# A helical minibinder at the surface of a GFA family protein

A tryptophan lies on a strand of the target, a GFA family protein from Pseudomonadota, presenting its broad aromatic ring amid acidic side chains. All structures and changes in binding described here are computed, not measured.

Target sequence: MNGGCLCGYIRYHVSAAVLDAGYCHCRLCQKSSGAPVLAWATVATSAFAYTSGSPAVFHSSATAQREFCPHCGTQLVFRHSREPDWLDFTMASLDEPAQLPPQYHIWIQSRLAWLHLDDTLPQYADSGPDGIYSEINKKVLRR

Starting binder sequence: RRSKMELRFEALLKALKSVGFEDAEKLVEAARRVKENPSEEDVKEYDELRRKYSKETGPNGRVFRLFRSLFRTEQ

Backbone model:
Amino acid sequence: MNGGCLCGYIRYHVSAAVLDAGYCHCRLCQKSSGAPVLAWATVATSAFAYTSGSPAVFHSSATAQREFCPHCGTQLVFRHSREPDWLDFTMASLDEPAQLPPQYHIWIQSRLAWLHLDDTLPQYADSGPDGIYSEINKKVLRR
Amino acid sequence: RRSKMELRFEALLKALKSVGFEDAEKLVEAARRVKENPSEEDVKEYDELRRKYSKETGPNGRVFRLFRSLFRTEQ
């Protein structure tokens, strides 16, 4: 899979299947993008490579960084220093984003009320599907 | 009453043992220390154990999601 920023300065390649894909409603995702929600895909760090250009970096905490195009501002990658084996990339920055549907919603407790979602995807109040689920999420996972 | 975070550490230990990671207990304790107030030594130990886990077991969806839940908090 290939993707990049709006202006074409940054290009990347993803060489493996994604481990996970979901919507994040957290306030950090809302503030960093200016969008009500971000869709993220997760891959092994070794499976992601920038093939052209160099991202700018914002250290959102001592352990977290967000990577974006310094020219057009497109958000591209999130990394956490305590999770070195994988990273997240923005699904909408893919050349063909429709191929990779999100599988759940996380941080729904900060969802903006005017954003109306009617999908049947699992919803998590905080950090997502960790095997410790709310009663609502348990019902969704019973197949 | 056990906190949601305590349940996550317990689940992580079980998941690491189920994939056969021999240093499962050491890694969970190192993760607990870096979650709180880590020293530079705590971070180094955690990083070494995480690299060992990654090399020996490779990607695992349950383990990955449990690590995410431990460290992606807004607090």

The 75-residue minibinder lays its fourth helix across this tryptophan, Trp86, and the target's Asp20. Its third helix meets the target loop from Arg82 to Asp85, while its first reaches the loop from Asp126 to Ile132. Each mutant is made from the best binder so far, called the incumbent.

## The Arg82 loop and the strands around Trp86

Valine 34, in the binder's second helix, rests against the target's Arg82 and is mutated to glutamate. Carrying this mutation, the modelled complex appears far less stable than the starting one. No reliable binding pose emerges. Although glutamate could in principle pair with arginine, the nonpolar contact may matter more here.

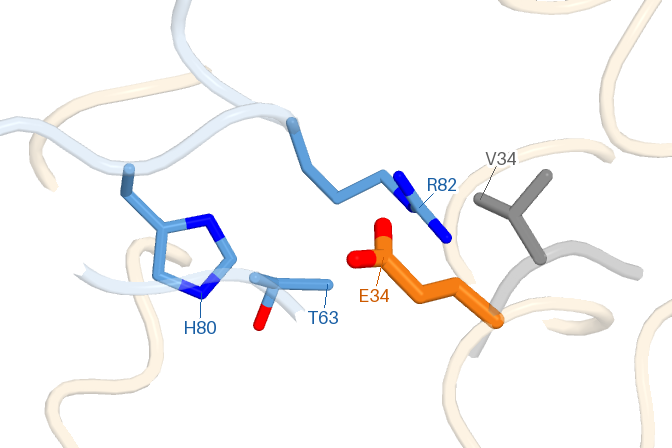
Valine 34 to glutamate, overlaid on the earlier pose, with the old side chain gray, the new one orange and the target's Thr63, His80 and Arg82 blue. Throughout, dashed lines are the polar contacts of just the one model drawn; only those that persist from model to model count as bonds in the text.

In the fourth helix, phenylalanine 64 to isoleucine replaces a ring that touches the target's Asp20, Thr42 and Trp86. The predicted verdict is strongly beneficial, and the mutant becomes the incumbent. Isoleucine keeps Thr42 and Trp86 but exchanges Asp20 for the target's Leu19, and the pose shifts, bringing binder Pro59 against Trp86. A smaller, branched side chain probably fits this hydrophobic patch better, without crowding a carboxylate.

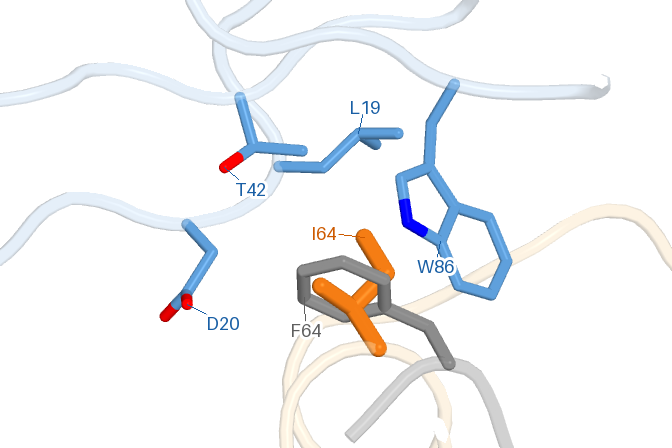
Phenylalanine 64 to isoleucine, with the target's Leu19, Asp20, Thr42 and Trp86.

Just beyond that helix, arginine 72 to leucine alters a residue that lies against the target's Phe78, forms salt bridges with Glu83 and Asp88, and makes a backbone hydrogen bond to Ser127. Predicted binding is greatly weakened relative to the incumbent. The binder has no dependable placement, suggesting that hydrophobic bulk cannot replace the charge pairing.

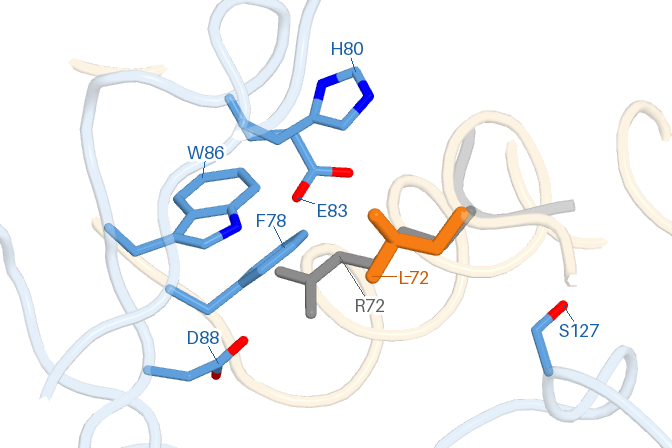
Arginine 72 to leucine, with the target's Phe78, Glu83, Asp88 and Ser127.

Phenylalanine 67 to methionine changes a fourth-helix residue that leans on the target's Glu83 and Trp86. With methionine, the computed complex looks much less stable than the incumbent. The side chain reaches only Trp86, and binder Tyr46 loses its hold on the target's Arg82. The rigid ring may brace the surrounding interface.

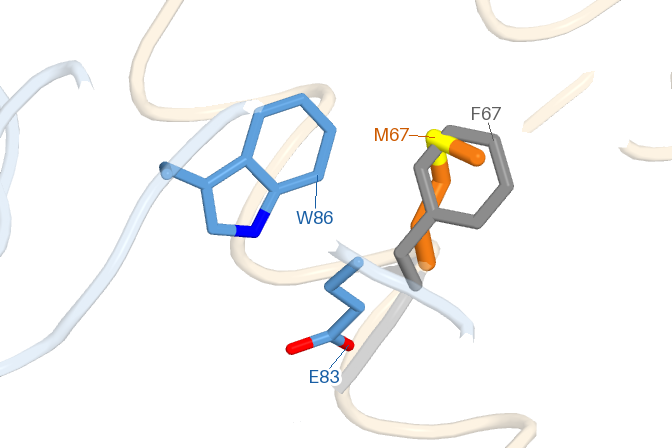
Phenylalanine 67 to methionine, beside the target's Glu83 and Trp86.

Phenylalanine 67 to leucine replaces the same ring with a branched side chain. The computed verdict is strongly detrimental. Leucine likewise keeps Trp86 without Glu83, and binder Arg68 loses its hydrogen bond to the target's Tyr104, as it does with methionine. Hydrophobicity alone seems insufficient at this position.

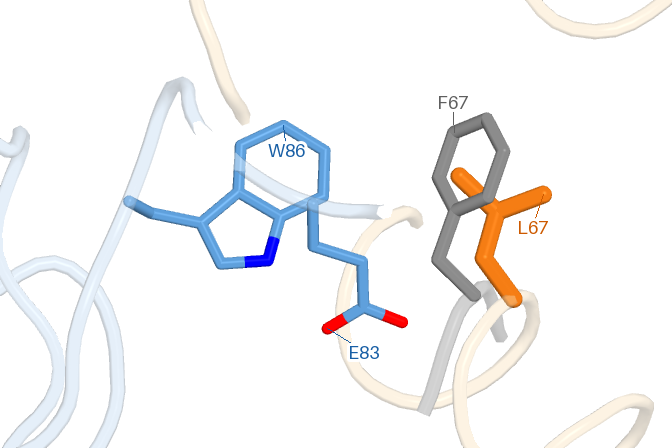
Phenylalanine 67 to leucine, beside the target's Glu83 and Trp86.

Arginine 72 to glutamate reverses the charge facing the target's Glu83 and Asp88. Binding is expected to be far weaker than the incumbent's. Glutamate abandons those partners and touches the target's Trp107 instead. Together with the leucine mutant, this points to a need for positive charge here.

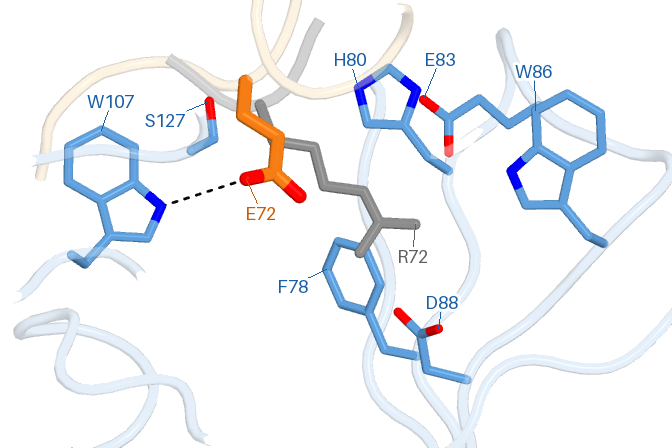
Arginine 72 to glutamate, with the target's Phe78, Glu83, Asp88 and Trp107.

Proline 59 to leucine falls in the loop before the fourth helix, where proline contacts the target's Leu19 and Trp86. Carrying leucine, the modelled complex appears more stable, and this mutant, which retains Ile64, becomes the incumbent. Leucine preserves those contacts and adds the target's Ala44 and Asp85, plausibly because its greater reach covers more of the patch beside the tryptophan.

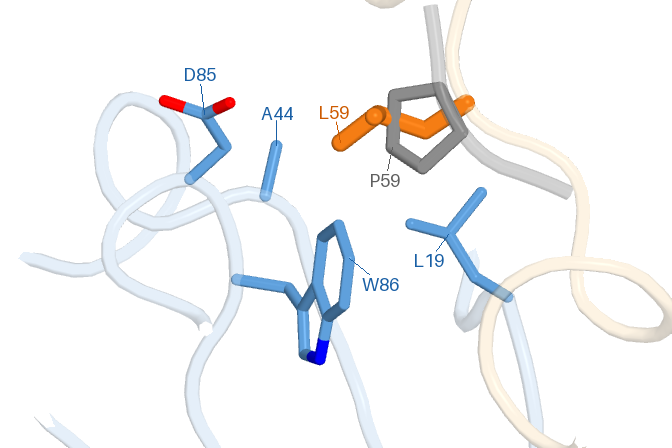
Proline 59 to leucine, with the target's Leu19, Ala44, Asp85 and Trp86.

## The loop from Asp126 to Ile132

Alanine 11 to serine adds a hydroxyl where the first helix sits against the target's Gly131. The mutation is predicted to be highly detrimental. Serine only grazes the glycine, and binder Arg68 loses its backbone hydrogen bond to the target's Ser127. Glycine allows a close approach, which may suit a methyl group better than a hydroxyl in need of a partner.

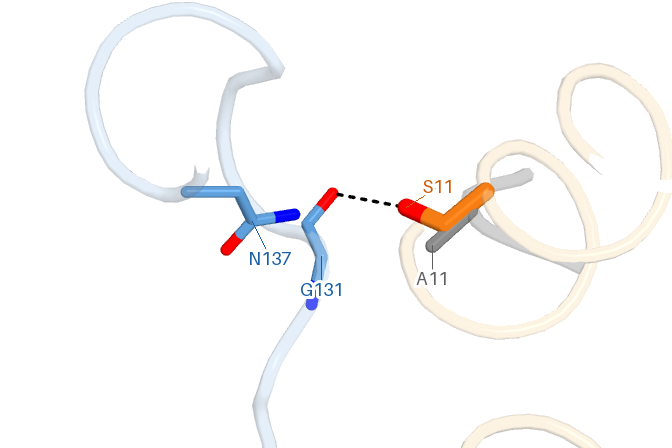
Alanine 11 to serine, with the target's Gly131 and Asn137.

Serine 69 to glutamine lengthens a fourth-helix residue that touches the target's Gly128 and hydrogen-bonds through its backbone to Ser127. Computed binding is weakened relative to the incumbent. The Gly128 contact survives, but the hydrogen bond disappears, as do those from binder Arg8 to the target backbone at Gly128 and Pro129. The larger side chain probably disturbs the fit of this loop.

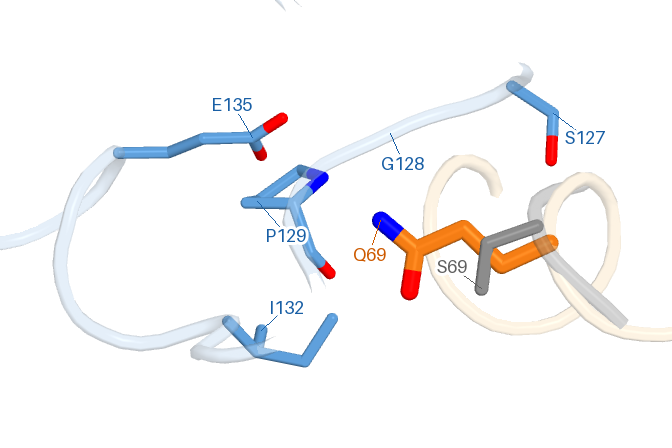
Serine 69 to glutamine, with the target's Ser127, Gly128 and Pro129.

## The acidic strands and the His80 edge

Arginine 68 to asparagine shortens and neutralizes a fourth-helix residue that bridges the target's Asp20 and Asp88 and hydrogen-bonds to Thr42, Tyr104 and, through its backbone, Ser127. With asparagine, the predicted complex appears far less stable than the incumbent. No convincing pose is found, presumably because asparagine has neither the reach nor the charge to join the aspartates.

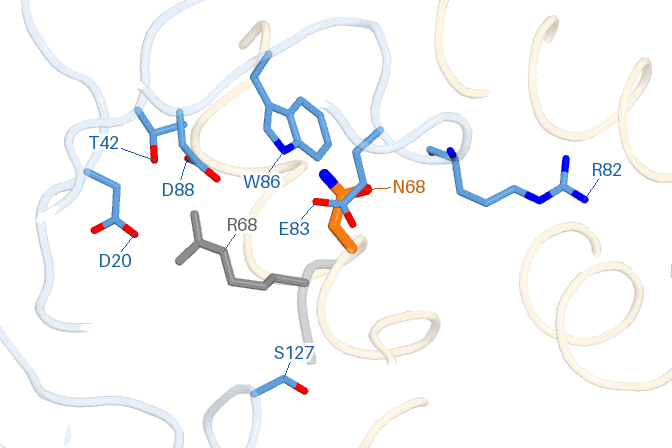
Arginine 68 to asparagine, overlaid on the earlier pose, with the target's Asp20, Thr42 and Asp88.

Phenylalanine 71 to methionine alters the end of the fourth helix, where the ring lies against the target's Arg82 and the backbone hydrogen-bonds to His80. The modelled verdict is strongly detrimental. Methionine finds no lasting contact, the pose shifts, and binder Tyr46 separates from Arg82. A flat ring may be needed to hold that arginine in place.

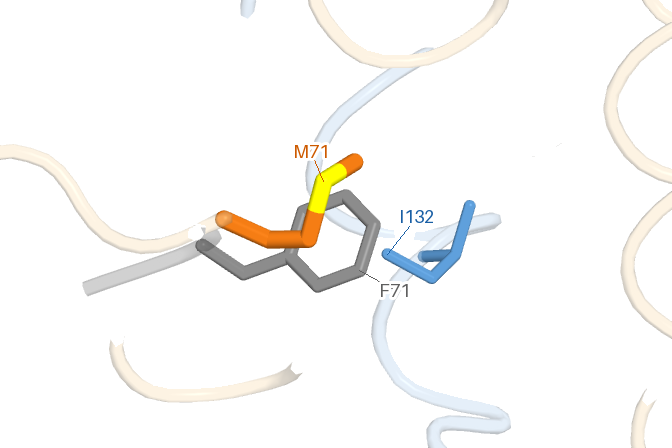
Phenylalanine 71 to methionine, with the old binder overlaid on the new pose and the target's Ile132 drawn.

Arginine 68 to tyrosine puts an aromatic ring in place of the side chain linking the target's Asp20 and Asp88. Predicted binding falls far below the incumbent's. The binder's placement is again uncertain, which suggests that size and a hydroxyl do not compensate for the missing positive charge.

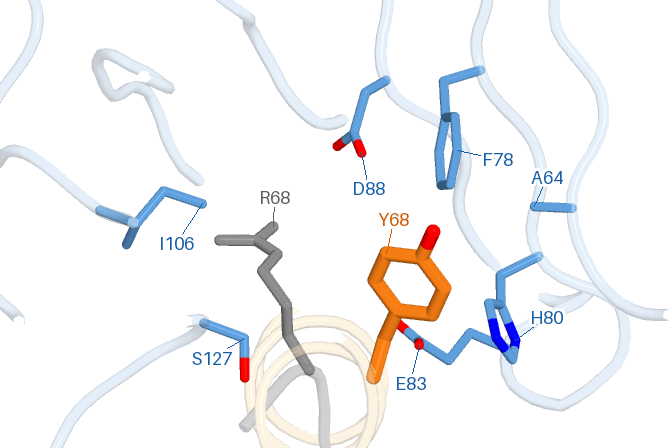
Arginine 68 to tyrosine, overlaid on the earlier pose, with the target's Phe78, His80, Glu83 and Asp88.

One turn earlier, arginine 65 to tyrosine replaces a residue that pairs with the target's Asp20 and lies along Tyr104 and Pro129. Carrying tyrosine, the computed complex appears much less stable than the incumbent. The ring meets the target's Tyr104, Ile106 and Tyr124, but the salt bridge is gone, and binder Arg8 releases the target backbone at Gly128 and Pro129. The new packing apparently cannot repay these polar losses.

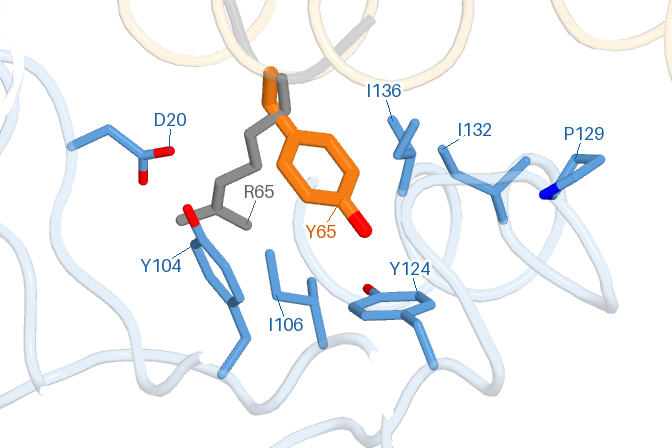
Arginine 65 to tyrosine, with the target's Asp20, Tyr104, Ile106, Tyr124 and Pro129.

Proline 38 to glutamate introduces a charge in a binder loop that only brushes the target's Arg82. The predicted verdict is inconsequential, and the incumbent stays. Glutamate does form a salt bridge with Arg82, but at the rim of the interface, competition from water or the loss of proline's rigidity may cancel its value.

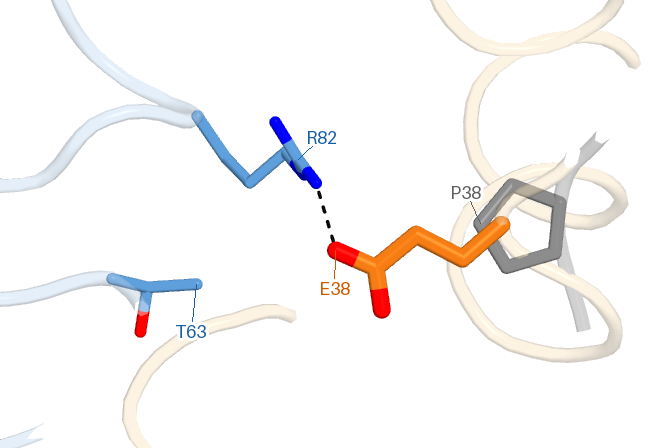
Proline 38 to glutamate, with the target's Thr63 and Arg82.

Phenylalanine 71 to threonine substitutes a small polar side chain for the ring beside the target's His80 and Arg82. Modelled binding is greatly weakened relative to the incumbent. Threonine hydrogen-bonds to the target's Glu83, but the pose moves and binder Tyr46 loses its bond to the Arg82 backbone. As with methionine, the missing aromatic face is the likely cause.

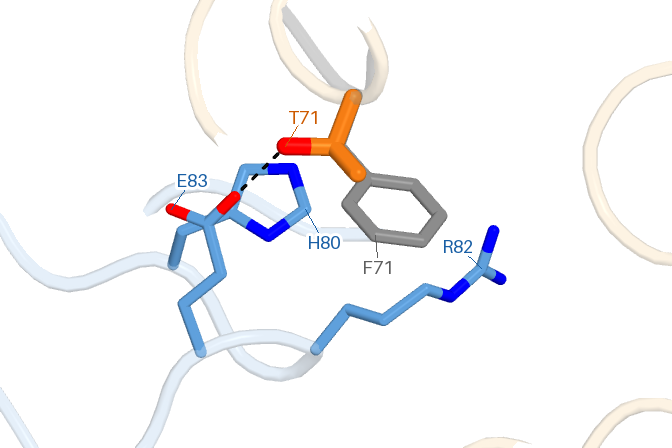
Phenylalanine 71 to threonine, with the target's His80, Arg82 and Glu83.

## The aspartates facing the first and fourth helices

Lysine 4 to tyrosine changes a first-helix residue that forms a salt bridge with the target's Asp126. With tyrosine, the modelled complex looks far less stable than the incumbent. The ring merely skims the target's Asp130 and the salt bridge is lost, consistent with this acidic loop preferring a positive partner.

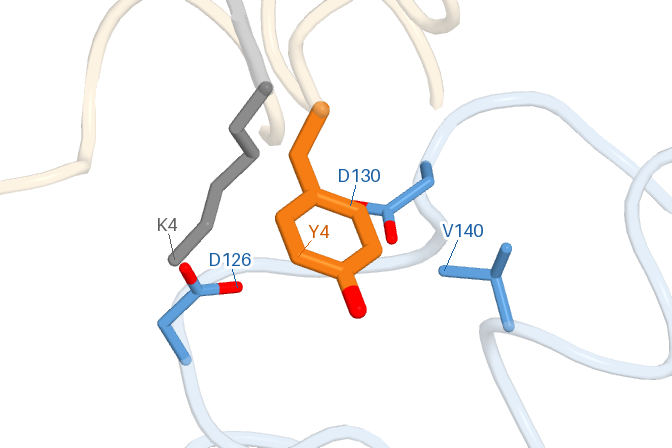
Lysine 4 to tyrosine, with the target's Asp126, Asp130 and Val140.

Arginine 68 to lysine exchanges a guanidinium for an amine in the residue that engages the target's Asp20, Asp88, Thr42, Tyr104 and Ser127. The computed verdict is beneficial, and the mutant becomes the incumbent. Lysine keeps the aspartate salt bridges and the hydrogen bond to Thr42, against which it also nestles. It gives up Tyr104 and Ser127, while binder Arg8 gains a hydrogen bond to the latter. Unlike asparagine and tyrosine, lysine preserves the charge, and its slimmer tip may fit more easily between the carboxylates.

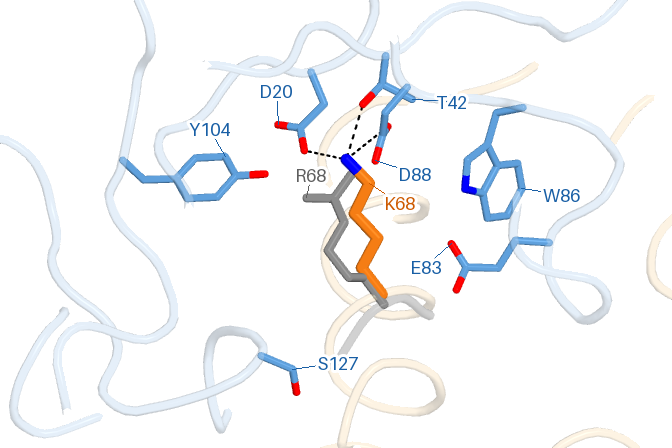
Arginine 68 to lysine, with the target's Asp20, Thr42, Asp88, Tyr104 and Ser127.

## The interface as a whole

The best design combines phenylalanine 64 to isoleucine, proline 59 to leucine and arginine 68 to lysine. It is predicted to bind far better than the starting design, with a confidently modelled interface.

Final binder sequence: RRSKMELRFEALLKALKSVGFEDAEKLVEAARRVKENPSEEDVKEYDELRRKYSKETGLNGRVIRLFKSLFRTEQ

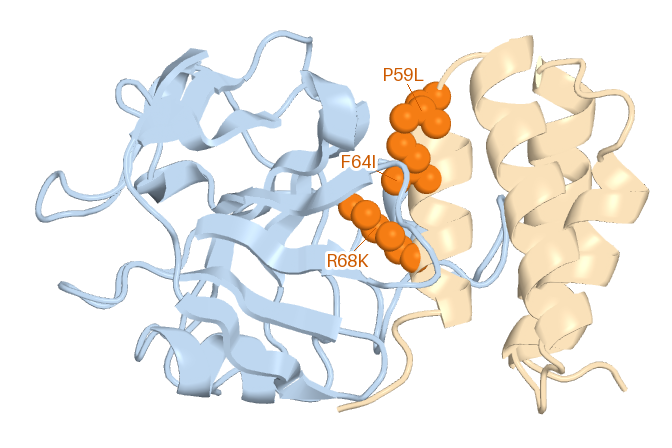
The final complex, with the target pale blue, the binder pale orange and the side chains that differ from the start as orange spheres.

The predictions favor a binder that combines shaped hydrophobic packing with well-placed positive charge. Over the target's Leu19 and Trp86, they prefer aliphatic side chains, leucine at binder position 59 and isoleucine at 64. At 67 and 71 they prefer phenylalanine, set against the target's Trp86 and its His80 and Arg82, respectively.

Long, positive side chains are favored opposite the target's acids: binder Lys4 faces Asp126, Arg65 faces Asp20, Lys68 spans Asp20 and Asp88, and Arg72 pairs with Glu83 and Asp88. Binder Arg8, Tyr46, Arg50 and Ser54 supply further polar contacts, although no mutant tests them directly. Small residues, the binder's Ala11 and Ser69, suit the close approach to the target's Gly131 and Gly128.

The predictions argue against neutralizing or reversing those positive charges, removing the rings at 67 and 71, adding polarity at 11 or negative charge at 34, and lengthening the side chain at 69. An added salt bridge at the rim, as at binder position 38, need not bring any predicted gain.